# Design review of a minibinder against a Flavobacteriaceae response regulatory domain

A tyrosine on a target helix, contacted by several binder side chains at once, was the most distinctive residue of this site. Around it lay further aromatic and charged residues, along with leucines and a methionine on the nearby strand and loops. The target was a response regulatory domain-containing protein from Flavobacteriaceae, and the sequence used may represent one domain of it. All structures and binding outcomes described here were computed, and none was measured.

Target sequence: MPTKEPGHYVLLTDDNTYFVEYLLGHLELSPSIHQAMVFEDNETAFNFQKYLREKCNLVTSVNTFID

Starting binder sequence: SRRAVERRLHRLVLALLKDPGSEGIKREFANAVLNFLAGRFRVNKRLAREIKRRARRFLDQILEIAGYGRSRSLFAPLVRPFVRKSERFVRAQQ

The 94-residue binder met the target through its third and fourth helices. Helix 3 ran from target Leu23 and Leu24 to the helix carrying that tyrosine, Tyr51, while helix 4 reached target Glu21, Met37, Phe39 and Phe48. Each mutant carried one substitution in the binder and was compared with the parent sequence, meaning the best design at that point.

1. Gln61 to Leu replaced a helix 3 residue that hydrogen-bonded to target Tyr51 and to the backbone of target Tyr22 and Leu24, while resting against Leu23. The mutant came out far behind in the prediction. It could not be placed on the target with confidence. Leucine's side chain cannot form hydrogen bonds, so the substitution probably removed a polar anchor linking two parts of the site.

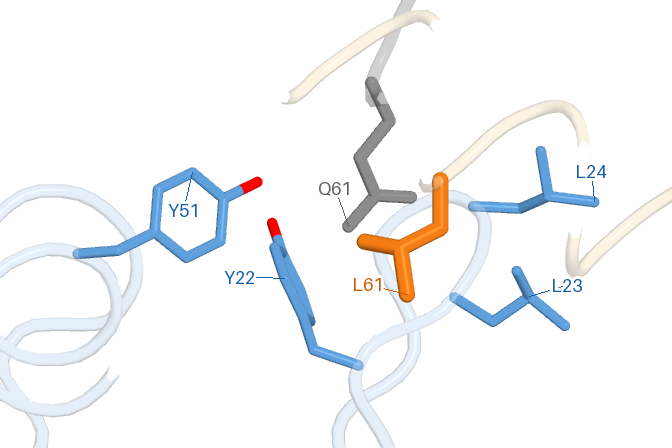
Gln61 to Leu, with the old side chain in gray, the new one in orange, and target Tyr22, Leu23, Leu24 and Tyr51 in blue. Dashes in these pictures mark polar contacts in a single prediction; only those that persist from model to model count as bonds in the text.

2. Phe82 to Met exchanged a helix 4 ring that lay against target Leu24. A large predicted loss followed. Methionine only grazed target Leu23, and the backbone hydrogen bonding to target Asn47 shifted from binder Tyr68 to Gly69 and Arg70. Such distant changes suggested that the ring helped set how the helices sat on the target.

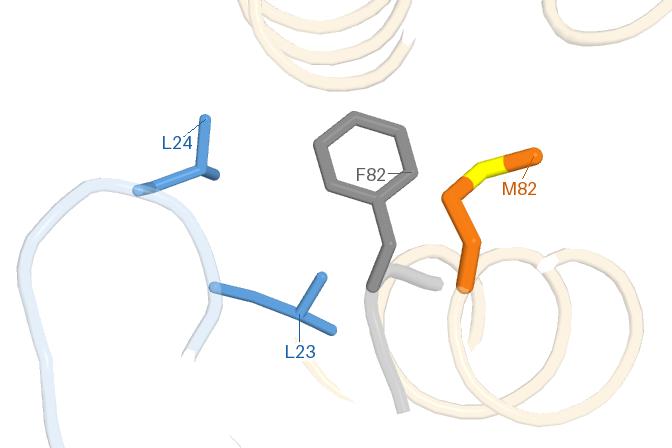
Phe82 to Met, beside target Leu23 and Leu24.

3. Ile65 to Arg altered a helix 3 position nestled against target Phe48 and Tyr51. The prediction put this mutant far behind the parent sequence. No reliable binding arrangement emerged, probably because a long, charged side chain was hard to accommodate where a compact hydrocarbon had covered the aromatic rings.

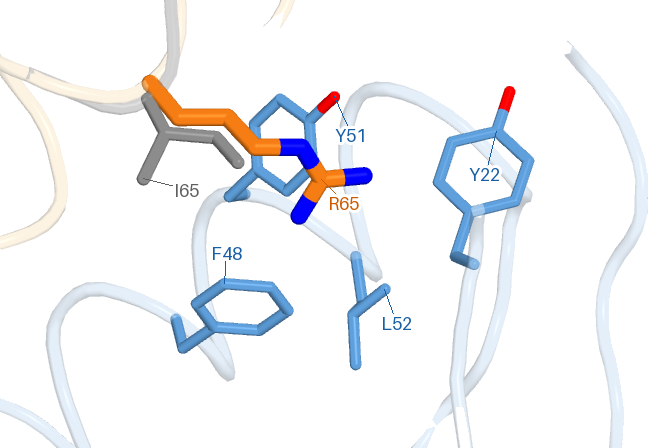
Ile65 to Arg, laid onto the parent's pose, with target Tyr22, Phe48, Tyr51 and Leu52.

4. Tyr68 to Ile removed a helix 3 ring that contacted target Asn47, Lys50, Tyr51 and Glu54. The tyrosine also hydrogen-bonded to Glu54 and, through its backbone, to Asn47. The predicted loss was large. Isoleucine kept only the contact with target Tyr51, apparently lacking the reach and the hydroxyl needed to span this partly polar helix face.

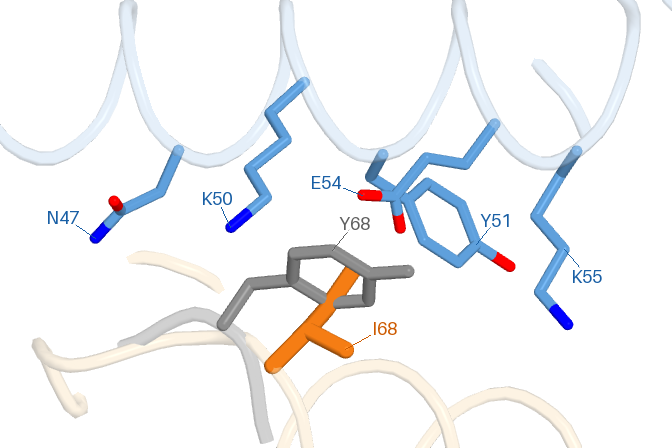
Tyr68 to Ile, facing target Asn47, Lys50, Tyr51, Glu54 and Lys55.

5. Leu74 to His changed a helix 4 residue seated against target Phe39, Thr44 and Phe48. This mutant fell far behind in the prediction. Histidine touched target Glu40, Asp41 and Thr44 and hydrogen-bonded to Asp41, but left both phenylalanines. The new polar bond seemed a poor exchange for the hydrophobic packing.

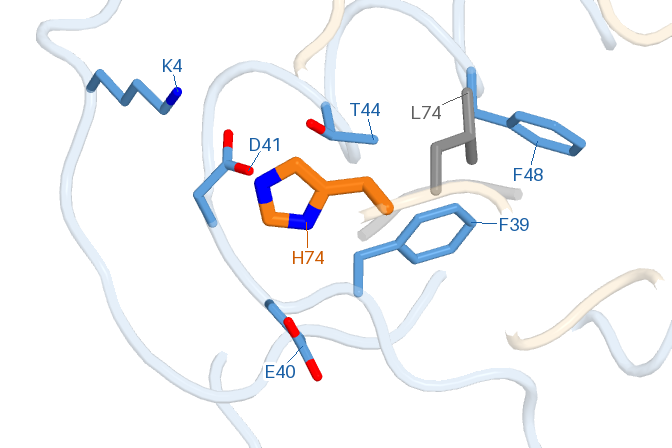
Leu74 to His, among target Phe39, Glu40, Asp41, Thr44 and Phe48.

6. Tyr68 to Thr put a small, hydroxyl-bearing residue in place of the ring that stretched from target Asn47 to Glu54. The result was a large predicted loss. The modelled complex was too uncertain to assign contacts. Taken with the isoleucine mutant, this suggested that short, branched side chains could not replace the ring, whether polar or not.

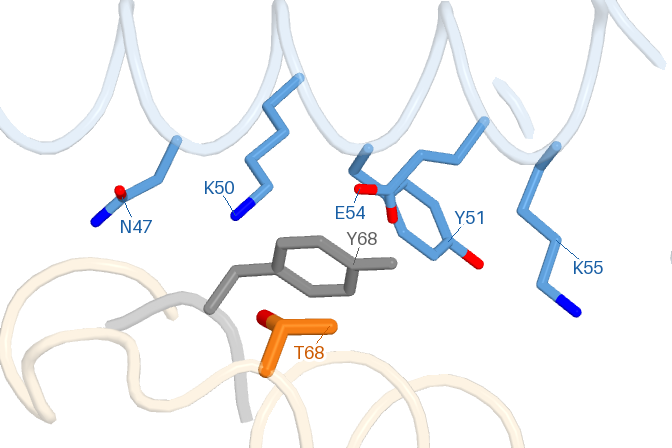
Tyr68 to Thr, with target Asn47, Lys50, Tyr51, Glu54 and Lys55.

7. Pro81 to His replaced a helix 4 residue that only brushed target Glu21 and Leu23. The mutant came out far ahead in the prediction and became the parent sequence. Histidine lay against target Val20, Glu21 and Met37 and hydrogen-bonded to Glu21. Its polar ring appeared well suited to a patch mixing hydrophobic side chains with a carboxylate, and removing a proline may also have steadied the helix.

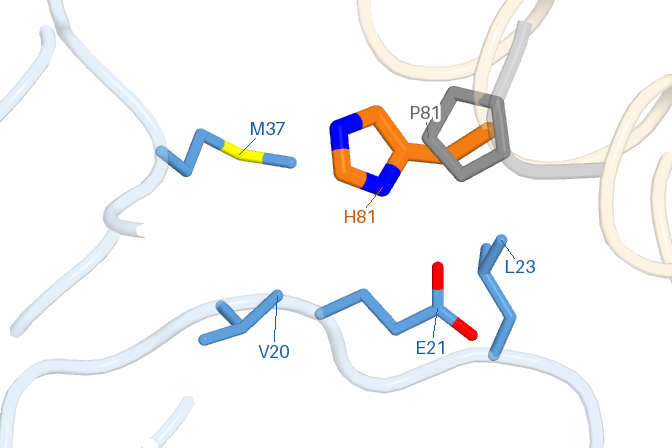
Pro81 to His, near target Val20, Glu21, Leu23 and Met37.

8. Glu64 to Asp shortened a helix 3 side chain that lay along target Tyr51 and Lys55, hydrogen-bonding to the first and forming a salt bridge with the second. The prediction was essentially unchanged, and Glu64 stayed. Aspartate made only glancing contact with target Tyr51, which implied that the glutamate's specific bonds were dispensable, at least while an acidic residue remained.

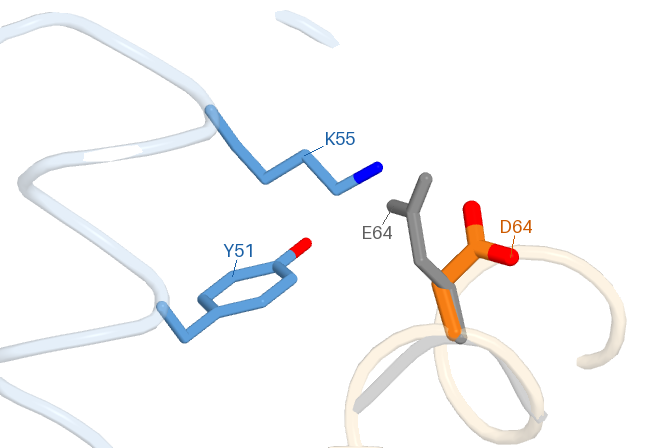
Glu64 to Asp, beside target Tyr51 and Lys55.

9. Glu64 to Leu removed the charge from that same partner of target Tyr51 and Lys55. It brought a large predicted loss. No dependable placement of the binder was found. Since aspartate had been tolerated without the salt bridge, the likelier cause was the loss of polarity or negative charge near the target lysine.

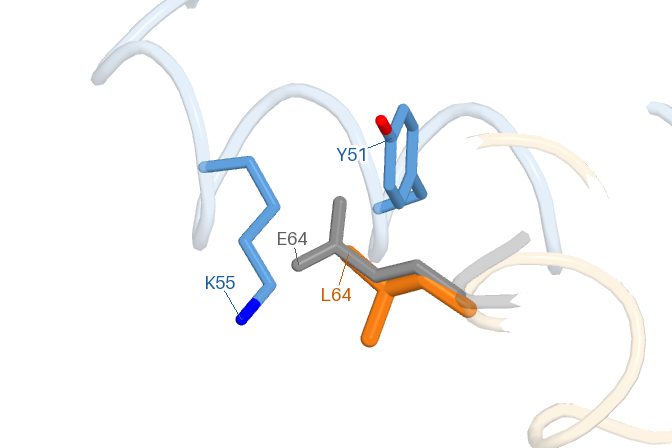
Glu64 to Leu, laid onto the parent's pose, with target Tyr51 and Lys55.

10. Phe58 to Trp enlarged a helix 3 ring that rested on target Leu23. In the prediction, the mutant finished far behind. Its position on the target was uncertain, so no new contacts could explain the result. The bulkier indole may have crowded either the interface or the binder's own helices.

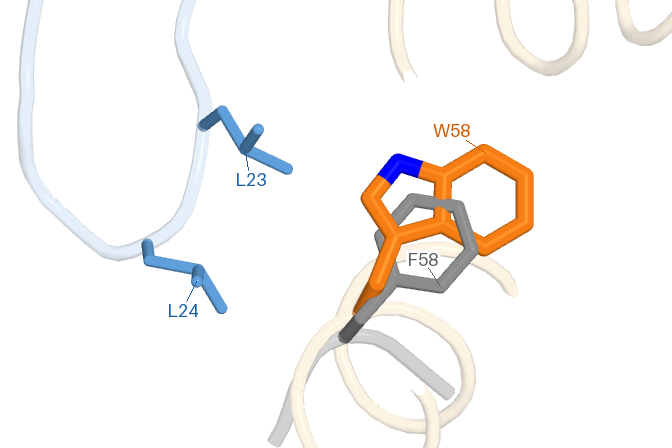
Phe58 to Trp, next to target Leu23 and Leu24.

11. Arg88 to Leu replaced a helix 4 residue that formed a salt bridge with target Glu21. The mutant came out behind in the prediction. Leucine made no lasting target contact, and binder His81 lost its packing against target Met37, although binder Lys85 gained a salt bridge to target Glu28. The cost may have come from the hydrophobic replacement or the disturbance at His81, and not necessarily from the missing charge.

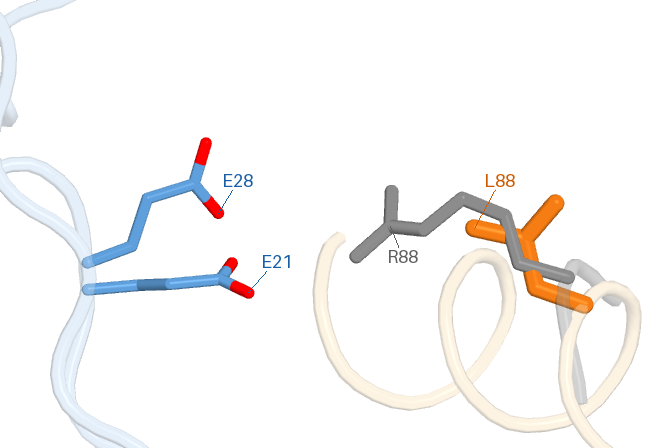
Arg88 to Leu, with target Glu21 and Glu28.

12. Arg84 to His changed another helix 4 arginine paired with target Glu21. Mutant and parent sequence were about level in the prediction, so the arginine was kept. Histidine had no consistent contact with the target, and binder His81 no longer packed against Glu21. This salt bridge seemed to add little, perhaps because other basic binder residues lay nearby.

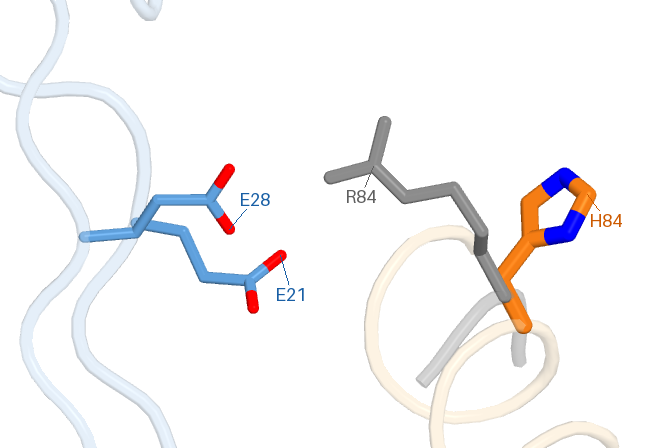
Arg84 to His, near target Glu21 and Glu28.

13. Gly69 to Asp added a side chain in the loop between helices 3 and 4, where glycine lightly touched target Asn47. The predicted loss was large. The mutant settled into no convincing pose. Glycine permits backbone angles that other residues resist, so the turn may have depended on it, though the contacts did not establish a cause.

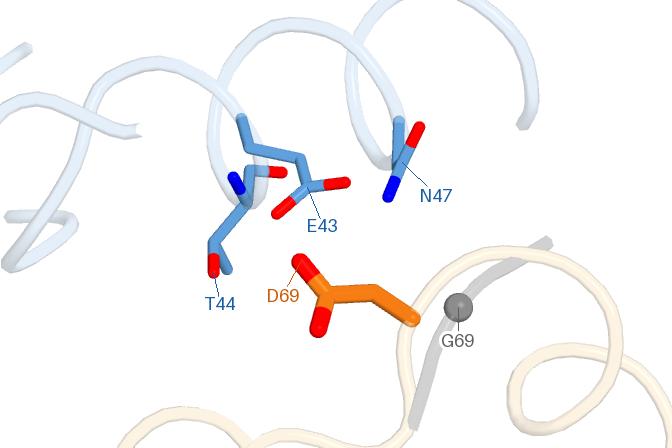
Gly69 to Asp, laid onto the parent's pose, with target Glu43, Thr44 and Asn47.

14. Leu74 to Phe placed a larger hydrophobic residue where leucine met target Phe39, Thr44 and Phe48. The prediction left it far behind. The ring kept Thr44 and Phe48 but lost Phe39, while binder Ser71 parted from target Thr44 and binder Phe82 from target Leu24. New contacts from binder Ser73 to target Asp41 and binder Pro77 to target Met37 did not compensate. The ring was probably too bulky to fit without shifting the helix.

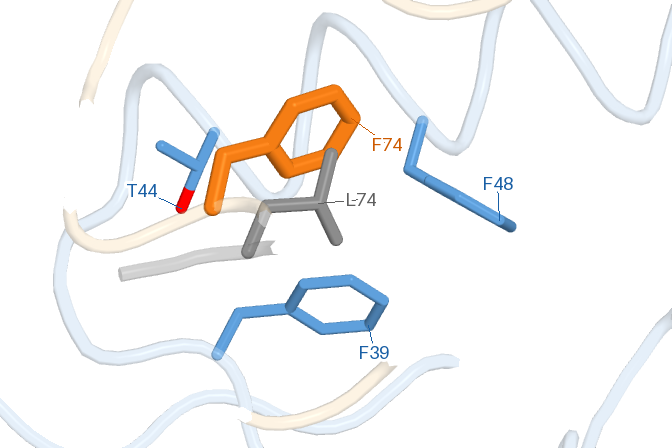
Leu74 to Phe, with target Phe39, Thr44 and Phe48.

15. Pro77 to Val altered a helix 4 position that had no stable contact with the target. It gave a predicted gain, and this mutant, still carrying His81, became the parent sequence. Valine packed against target Met37, while binder Phe82 lost contact with target Leu24. Added hydrophobic cover on the methionine was a plausible cause, as was a more regular helix without the proline.

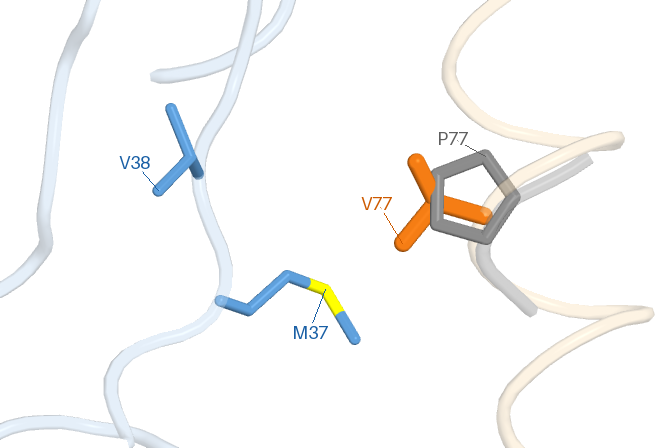
Pro77 to Val, beside target Met37 and Val38.

16. Leu74 to Val trimmed the side chain lying against target Phe39, Thr44 and Phe48. There was no clear predicted gain or loss, and Leu74 was retained. Valine kept both phenylalanines and reached target Met37. Binder Leu78 and His81 lost contact with that methionine, while binder Phe82 regained target Leu24. Although the parent sequences differed, the mutants at this position together suggested a need for an aliphatic residue touching both rings.

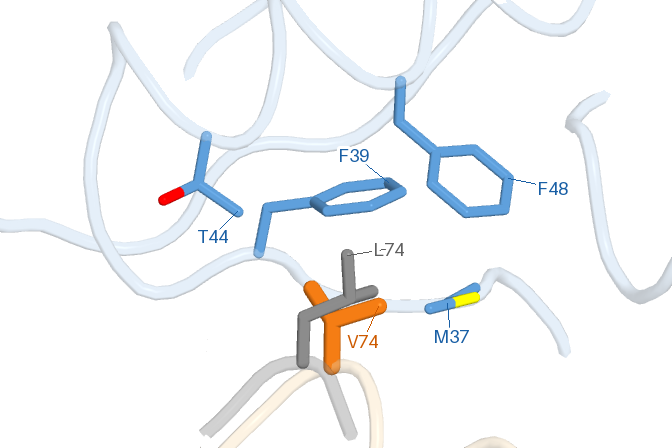
Leu74 to Val, among target Met37, Phe39, Thr44 and Phe48.

17. Arg88 to Asn swapped the arginine paired with target Glu21 for a short, neutral, polar residue. The prediction hardly moved, and the parent sequence stood. Asparagine found no steady partner on the target. The salt bridge therefore looked expendable, and the earlier loss with leucine more likely reflected that residue's hydrophobic character.

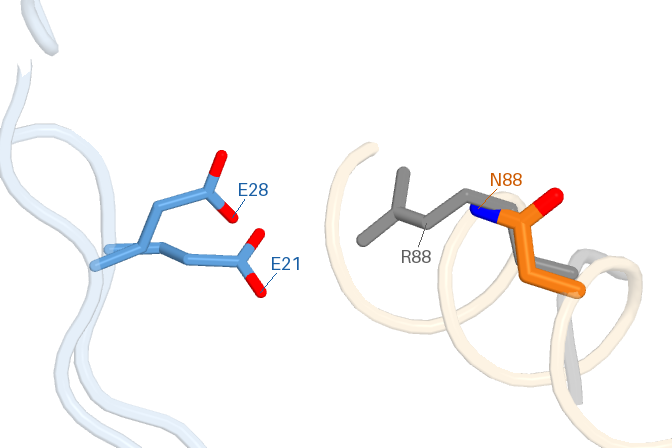
Arg88 to Asn, with target Glu21 and Glu28.

The best design overall carried Pro81 to His and Pro77 to Val. It came out far ahead of the starting binder in the prediction, with a confidently modelled interface.

Final binder sequence: SRRAVERRLHRLVLALLKDPGSEGIKREFANAVLNFLAGRFRVNKRLAREIKRRARRFLDQILEIAGYGRSRSLFAVLVRHFVRKSERFVRAQQ

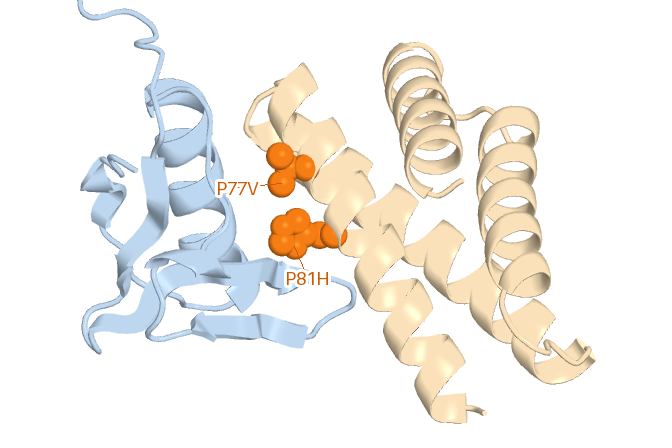
The final complex, with the target in pale blue, the binder in pale orange, and the substituted Val77 and His81 side chains as orange spheres.

On binder helix 3, the predictions favored keeping Gln61 to hydrogen-bond with the target backbone and Tyr51, Ile65 to cover target Phe48 and Tyr51, and Tyr68 to reach along the target helix to Glu54. Position 64 accepted either acidic residue. On helix 4, they favored leucine or valine at 74 against target Phe39 and Phe48, valine at 77 against target Met37, and histidine at 81 to engage both Met37 and Glu21. The salt bridges from binder positions 84 and 88 could each be given up for a polar replacement.

The predictions argued against leucine at binder positions 61, 64 and 88, arginine at 65, short branched residues at 68, and rings at 74. They also favored leaving Phe58, Gly69 and Phe82 in place despite their limited target contact, although each was tested with only one alternative.